Engineer: The target is the PH domain of GTP exchange factor for ARFs 1, from Caenorhabditis elegans: HAEREGWLFKQSSNPLFSGALSWKKRWFVLSENCLYYFDQMTDKEPKGIITLANVGIRKVEAPSRPFMFEIFSLSDGQIKACKTEQDGRLVEGRHSIYKICAVNDEDMRSWINAISR

The starting minibinder is: NEEDDEGLSPDAREFRRLVRELDRLVDRIDEGPTVELYSAAISVAERILDVAERGDLPEEIREAAEDFRDLLEIWRAHEERLRRELEEEANQ

Modelled complex:
């Protein structure tokens, strides 16, 4: 039972890609203070899970990068998360900031409000 | 990363070069947008899309380009709108 779901673009930490190529399209599901993301909407298991405890969320203010927001740790540490590597291994997420881009302004504002609740 | 260009096809090297160029243009736009900077970024984005569609790219790069294509089109449309607004301001 999802509080919100939809397609978003998330910046990946994959070392093979940087800059603009690091953005991946994921199906996101917000449920019970966790943000799940999947490679495909029909996947049975998430690619990753982000725990939203002790996080902040903010709109990115930049002329060339519309509809972008960040989820960041309110502490000096990394956000509590896990993800599945390409070989199937489950690993801890290592981001202190998750950068996310929505498909339009209304979508961005709705996601920010839903996660902030 | 330029160190990872070794062994790439000409199209893959061009694709990565264009993406790095776009990243640099975006940074400059965020510091101070101009009609010329938006025009350059739009042109580079169109070139990236062309190479991604018609180029001989390794599978990993092609997959990344497909995910990125939709985002790049959203960003390009936004930049085209902002360029028009700046052009109109300059013509007042």
């Amino acid at each position: 039972h999802a509080e919100r779901e939809g397609w978003l673009f998330k910046q990946s930490s994959n070392p093979l890609f940087s800059g603009a190529l690091s953005w991946k399209k994921r199906w996101f599901v917000l449920s019970e203070n966790c943000l799940y993301y999947f490679d495909q909407m029909t996947d049975k298991e998430p690619k990753g899970i982000i725990t939203l405890a002790n996080v902040g969320i903010r709109k990115v203010e930049a002329p060339s990068r519309p509809f972008m927001f960040e989820i960041f740790s309110l502490s000096d540490g990394q956000i509590k998360a896990c993800k599945t590597e390409q070989d199937g291994r489950l690993v801890e997420g290592r981001h202190s900031i998750y950068k996310i881009c929505a498909v339009n302004d209304e979508d961005m504002r709705s996601w920010i409000n839903a996660i902030s609740r | 990363n330029e160190e990872d260009d070794e062994g790439l096809s000409p199209d893959a090297r061009e694709f990565r070069r264009l993406v790095r160029e776009l990243d640099r243009l975006v940074d400059r736009i965020d510091e101070g947008p101009t009609v010329e900077l938006y025009s350059a970024a739009i042109s580079v984005a169109e070139r990236i899309l062309d190479v991604a569609e018609r180029g001989d790219l390794p599978e990993e790069i092609r997959e990344a380009a497909e995910d990125f294509r939709d985002l790049l089109e959203i960003w390009r449309a936004h930049e085209e709108r902002l360029r028009r607004e700046l052009e109109e301001e300059a013509n007042q």

Analyst: Every structure and outcome here is a computational prediction, and none comes from an experiment.

Engineer: What does D30W/I74Y do to the starting binder?

Analyst: It is predicted to be very harmful. In the parent, D30 on helix 1 lies against the target's P63 and hydrogen-bonds to both the backbone and side chain of its S64. I74 on helix 3 rests on the target's F67 and V103. Tryptophan cannot accept hydrogen bonds as aspartate does, and both replacements add bulk. The design has no reliable bound arrangement, so I cannot say which edit matters more.

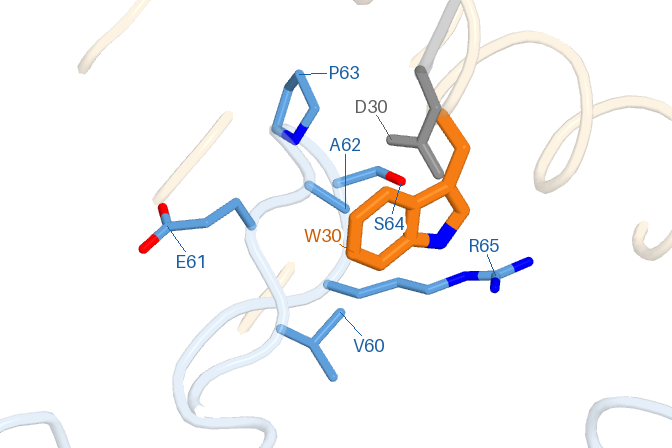
D30W laid onto the parent's pose near target P63, S64 and R65, with the old side chain gray, the new one orange and target residues blue. These views use one predicted model apiece and draw its polar contacts as dashes; the description keeps to bonds found in a majority of the models.

Engineer: What about W75Y/H78K, both on helix 3?

Analyst: The predicted effect is strongly negative, again with no dependable placement on the target. The parent's W75 contacts target W23 and P66, while H78 touches P66 and hydrogen-bonds to the backbone of P63. A smaller ring and a flexible lysine may fit this proline-containing loop less well, though their effects cannot be separated.

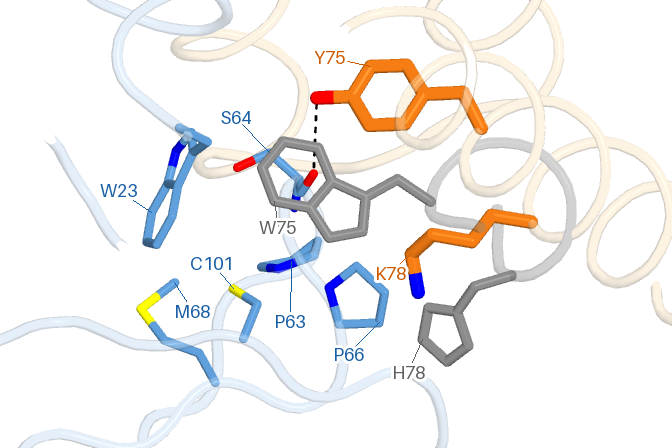
W75Y/H78K with target W23, P63, S64 and P66.

Engineer: And I61Q/F68Y?

Analyst: That pair is predicted to be harmful. On helix 3, I61 only grazes the target's F17, and glutamine finds no lasting partner. Tyrosine at 68 keeps phenylalanine's contact with target A20, but its hydroxyl gains no hydrogen bond to the target. Binder D30 also loses touch with target P63. The added polarity seems to bring nothing in return.

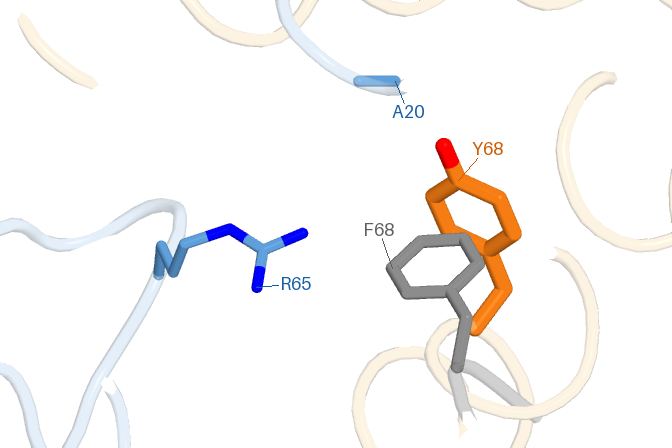
F68Y near target A20 and R65, with the old binder laid onto the new pose.

Engineer: How does V26I/I61L fare?

Analyst: It is predicted to be helpful, and it becomes the parent. V26 on helix 1 lies against target R65, and the larger isoleucine reaches S64 as well. Leucine at 61 brushes target L21 in addition to F17, and binder H78 gains contact with R65. Both edits stay hydrophobic and may fill the interface a little better, but neither is tested alone.

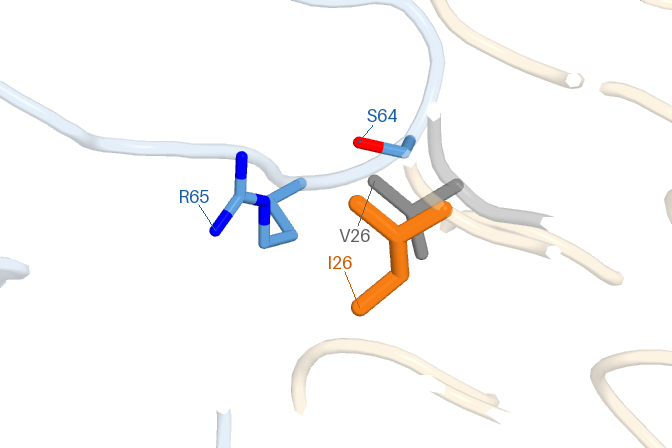
V26I beside target S64 and R65.

Engineer: What happens with D23N/F68M on that new parent?

Analyst: The prediction is strongly negative. On helix 1, asparagine keeps D23's hydrogen bond to the backbone of target A20 and trades contact with G19 for a hydrogen bond to S18. Methionine, however, only skims A20, where F68 sits firmly. Some contacts appear elsewhere, but binder I26 leaves target R65, and binder L71 leaves target F9 and C101. That lost packing may outweigh the new hydrogen bonding.

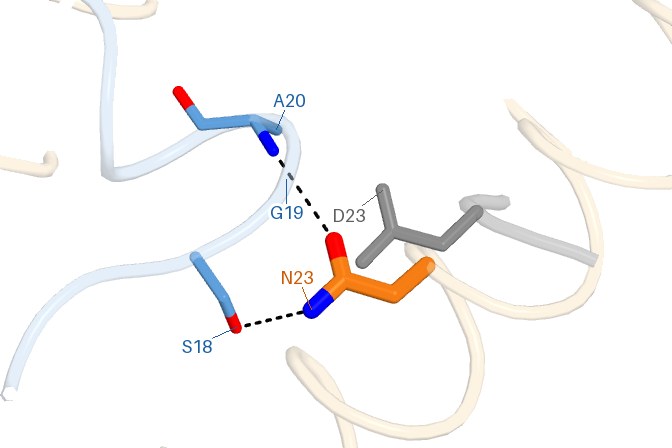
D23N with target S18, G19 and A20.

Engineer: What do you get from A64W/W75E?

Analyst: A large positive predicted effect, so both edits are carried forward. The binder's A64 on helix 3 touches target F17. Tryptophan there instead covers A20 and L21 and hydrogen-bonds to the A20 backbone, pairing a broad nonpolar face with a ring NH donor. W75 lies against target W23, R65 and P66. Glutamate gives up W23, keeps the others and forms a salt bridge with the positively charged R65.

The binder also shifts. Its L22 meets target A20, its D67 meets F9, and Y38 on helix 2 hydrogen-bonds to the backbone of target S64, while I26 loses its contacts with S64 and R65. The credit belongs to the pair and this rearrangement together.

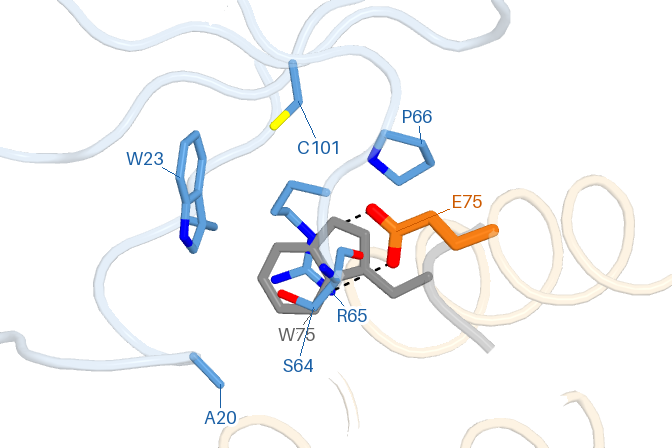
W75E with target W23, R65 and P66.

Engineer: From there, what about F68M/L71Y?

Analyst: This design is predicted to be very harmful and has no trustworthy docked position. In the current parent, F68 nestles among target A20, W23 and R65, and L71 on the same helix rests on F9. Methionine removes a flat ring while tyrosine adds a bulky one a turn away, and either could upset the fit.

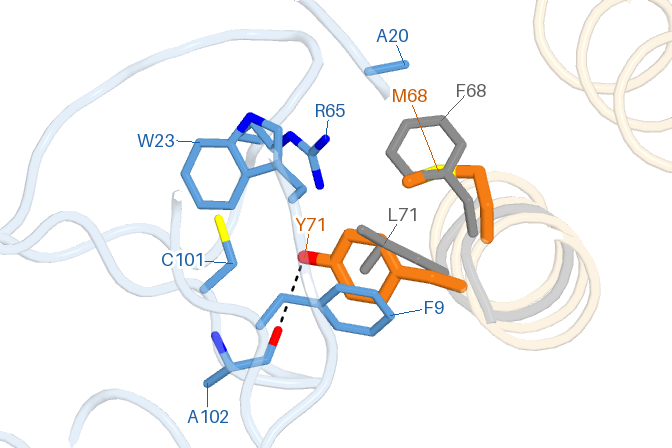
F68M/L71Y with target F9, A20, W23 and R65.

Engineer: And D30L/W64L?

Analyst: The predicted effect is heavily negative, and the binding geometry is left uncertain. Leucine side chains can make neither D30's hydrogen bonds to target S64 nor W64's to the backbone of target A20. The design may therefore lose its hold at separate sites at once.

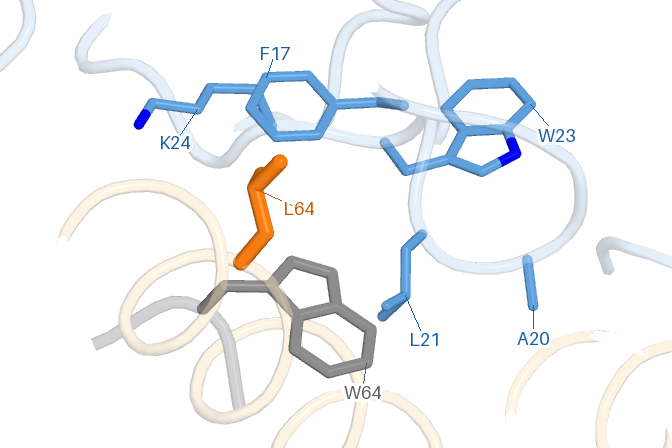
W64L with target F17, A20 and L21.

Engineer: How does D67N/L71I compare with the parent?

Analyst: It is predicted to be harmful. On helix 3, asparagine lies against target F9 and K25 just as D67 does, and isoleucine keeps L71's contact with F9, so the contacts don't explain the decline. Removing a negative charge beside a lysine could matter, as could isoleucine's weaker preference for helices.

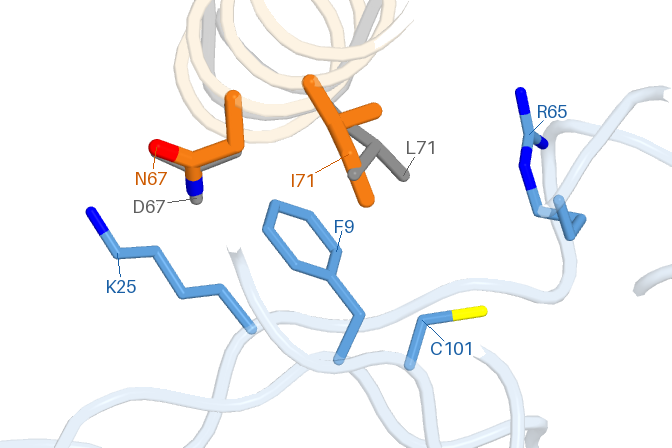
D67N/L71I with target F9 and K25.

Engineer: What is the outcome of D30A/D67I?

Analyst: A strongly negative predicted effect, with no convincing bound pose. Alanine removes the carboxylate that hydrogen-bonds to target S64. Isoleucine might suit the target's F9, but it also replaces an acidic group next to K25. Either loss could contribute.

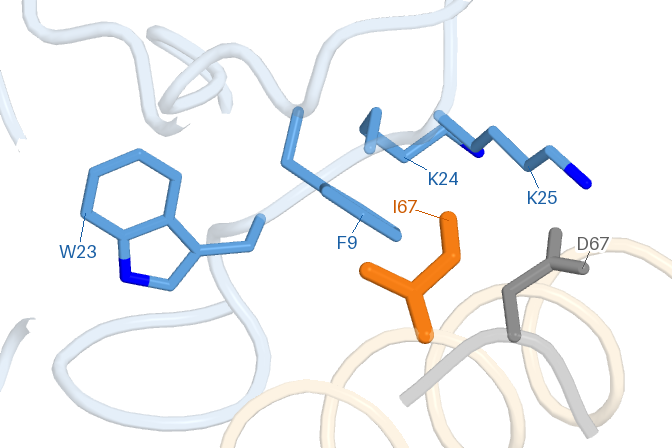
D67I with target F9, K24 and K25.

Engineer: And when D30A comes with L72M?

Analyst: That is also predicted to be very harmful. Alanine makes only slight contact with target S64, without D30's hydrogen bonds. At 72 on helix 3, leucine and methionine both just graze target R65. The binder moves, and its D67 gains a salt bridge with target K24, but F15 and V19 on helix 1 come off L21, and L22 comes off A20. Since position 72 changes so little, I suspect D30A, though it is not isolated.

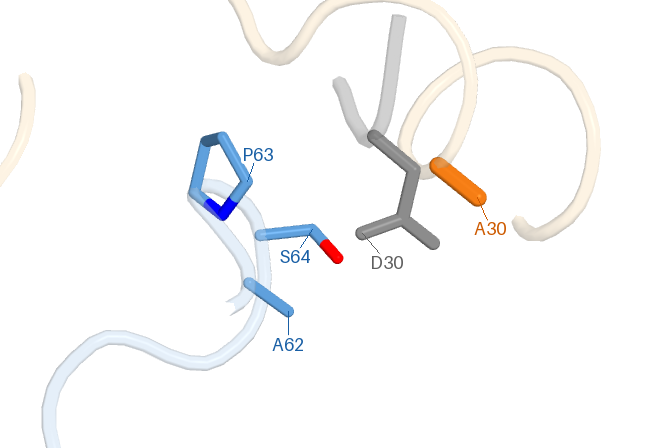
D30A near target A62, P63 and S64.

Engineer: What does D30W/Y38N do?

Analyst: The predicted harm is large. Both D30 and Y38 hydrogen-bond to target S64 in the parent. Tryptophan lies against target A62 and P63 instead, and the shorter asparagine has no stable contact. In the shifted pose, binder I29 leaves target S64, binder P33 leaves P63, and W64 loses its hydrogen bond to A20. New packing on target F17 apparently does not compensate.

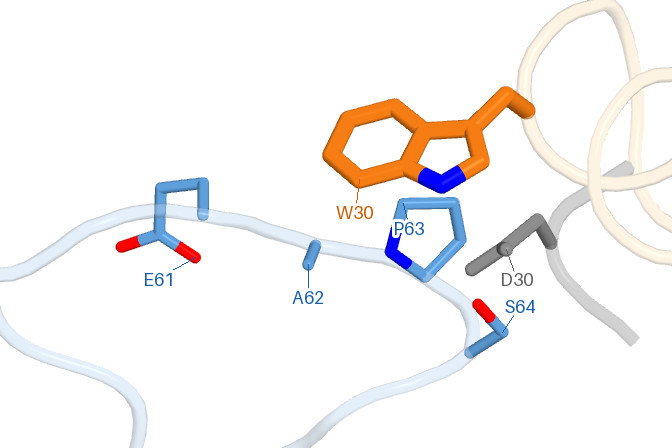
D30W near target A62, P63 and S64.

Engineer: How about F68W/L71Q?

Analyst: It is predicted to be very harmful. Locally it looks fine: tryptophan keeps F68's contacts with target A20, W23 and R65 and adds a hydrogen bond to the A20 backbone, while glutamine stays on F9 as L71 does. On helix 1, though, I29 loses contact with target S64 and D30 loses its hydrogen bonds there. The bigger ring may push that helix away, or polar glutamine may be a poor partner for F9.

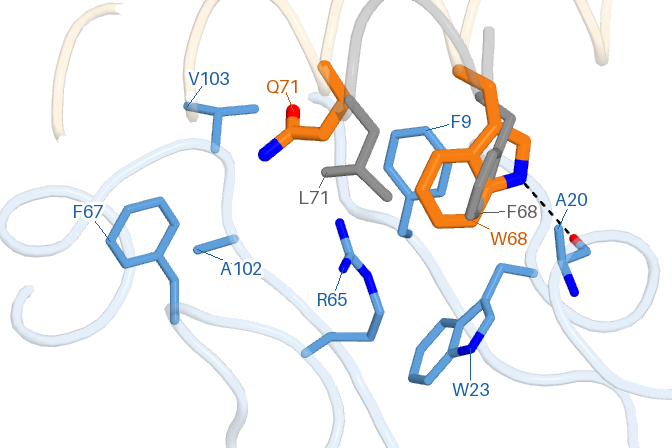
F68W/L71Q with target F9, A20, W23 and R65.

Engineer: What about D30E/F68Q?

Analyst: The predicted effect is negative. Glutamate keeps D30's charge but only brushes target P63 and S64, without the hydrogen bonds, which suggests that length matters too. Glutamine exchanges F68's packing for a hydrogen bond to the backbone of target W23. The binder slides, taking its F15 and V19 from target L21 to F17, and its L22 from A20 to L21.

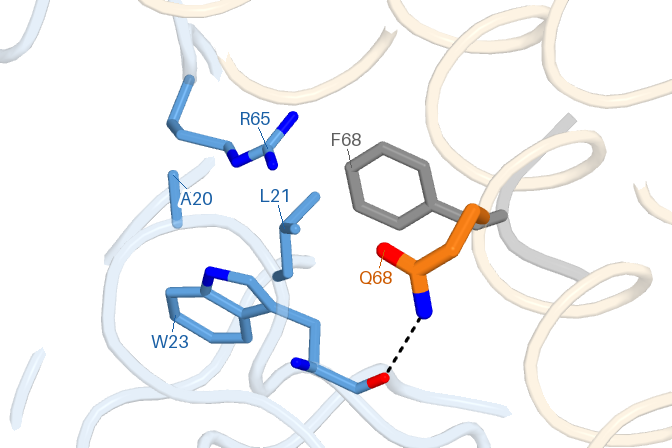
F68Q with target A20, W23 and R65.

Engineer: And D23V/W64L?

Analyst: That is predicted to be harmless, about level with the parent, which stays in place. D23 and W64 both give up their hydrogen bonds to the backbone of target A20. Valine packs against target L21, and leucine moves from A20 and L21 to N14, F17, S22 and K24. Binder F15 and V19 again shift onto F17. This stretch of the target seems to accept another way of packing. Because W64L is tolerated here, D30L looks the likelier problem in D30L/W64L, although D23V may be compensating.

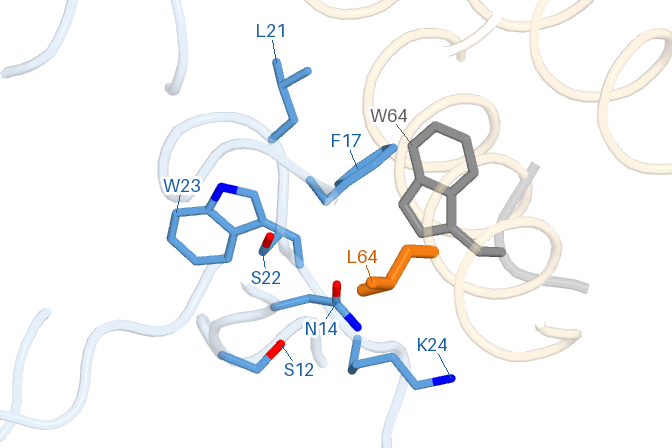
W64L with target N14, F17, S22 and K24.

Engineer: What comes of D30I/W64P?

Analyst: A strongly negative predicted effect. Isoleucine makes only glancing contact with target S64 and lacks D30's hydrogen bonds. Proline touches target L21 and K24 but loses W64's hold on A20, and it probably strains helix 3 because it has no backbone NH. Binder D67 leaves target F9 and gains contact with K24 and a hydrogen bond to the K25 backbone.

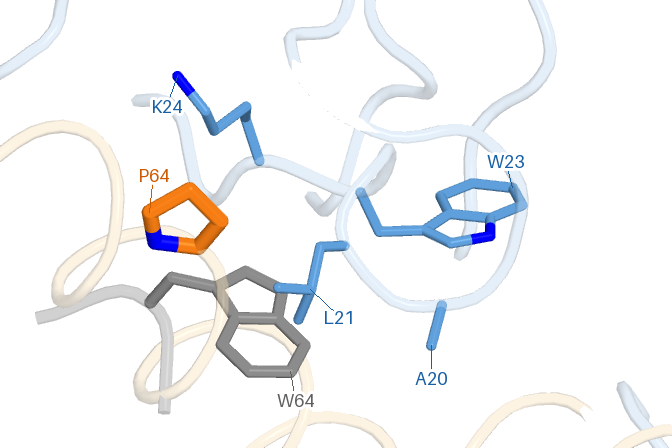
W64P with target A20, L21 and K24.

Engineer: Which design is best overall?

Analyst: The one carrying V26I/I61L/A64W/W75E, which is predicted to be far better than the start and has a confidently modelled interface. Its sequence is: NEEDDEGLSPDAREFRRLVRELDRLIDRIDEGPTVELYSAAISVAERILDVAERGDLPEELREWAEDFRDLLEIERAHEERLRRELEEEANQ

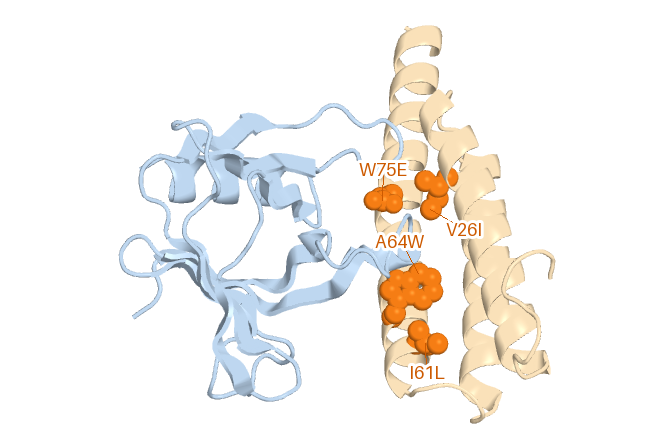
The final complex, with the target pale blue, the binder pale orange and side chains that differ from the start as orange spheres.

Engineer: So what does this target want from a binder?

Analyst: At the target's loop from P63 to F67, the predictions favor precise polar contacts surrounded by packing. Binder D30 and Y38 hydrogen-bond to S64, E75 pairs with R65, and I29, P33 and H78 lie against the loop. Aspartate at 30 is the most consistent preference, since every design replacing it fares worse, though always alongside another edit.

Around target A20 and L21, they favor hydrophobic binder residues at 15, 19 and 22, with D23 and W64 hydrogen-bonding to the A20 backbone. Valine at 23 with leucine at 64 is a comparable alternative. They also favor binder F68 among target A20, W23 and R65, and D67 and L71 on target F9, with D67 beside K25. Binder I74 completes the surface at target V103.

The predictions argue against proline in helix 3 and against replacing D30, F68 or L71, even with similar residues. They also show no gain from designs that add a hydrogen bond while giving up packing or the hold on target S64.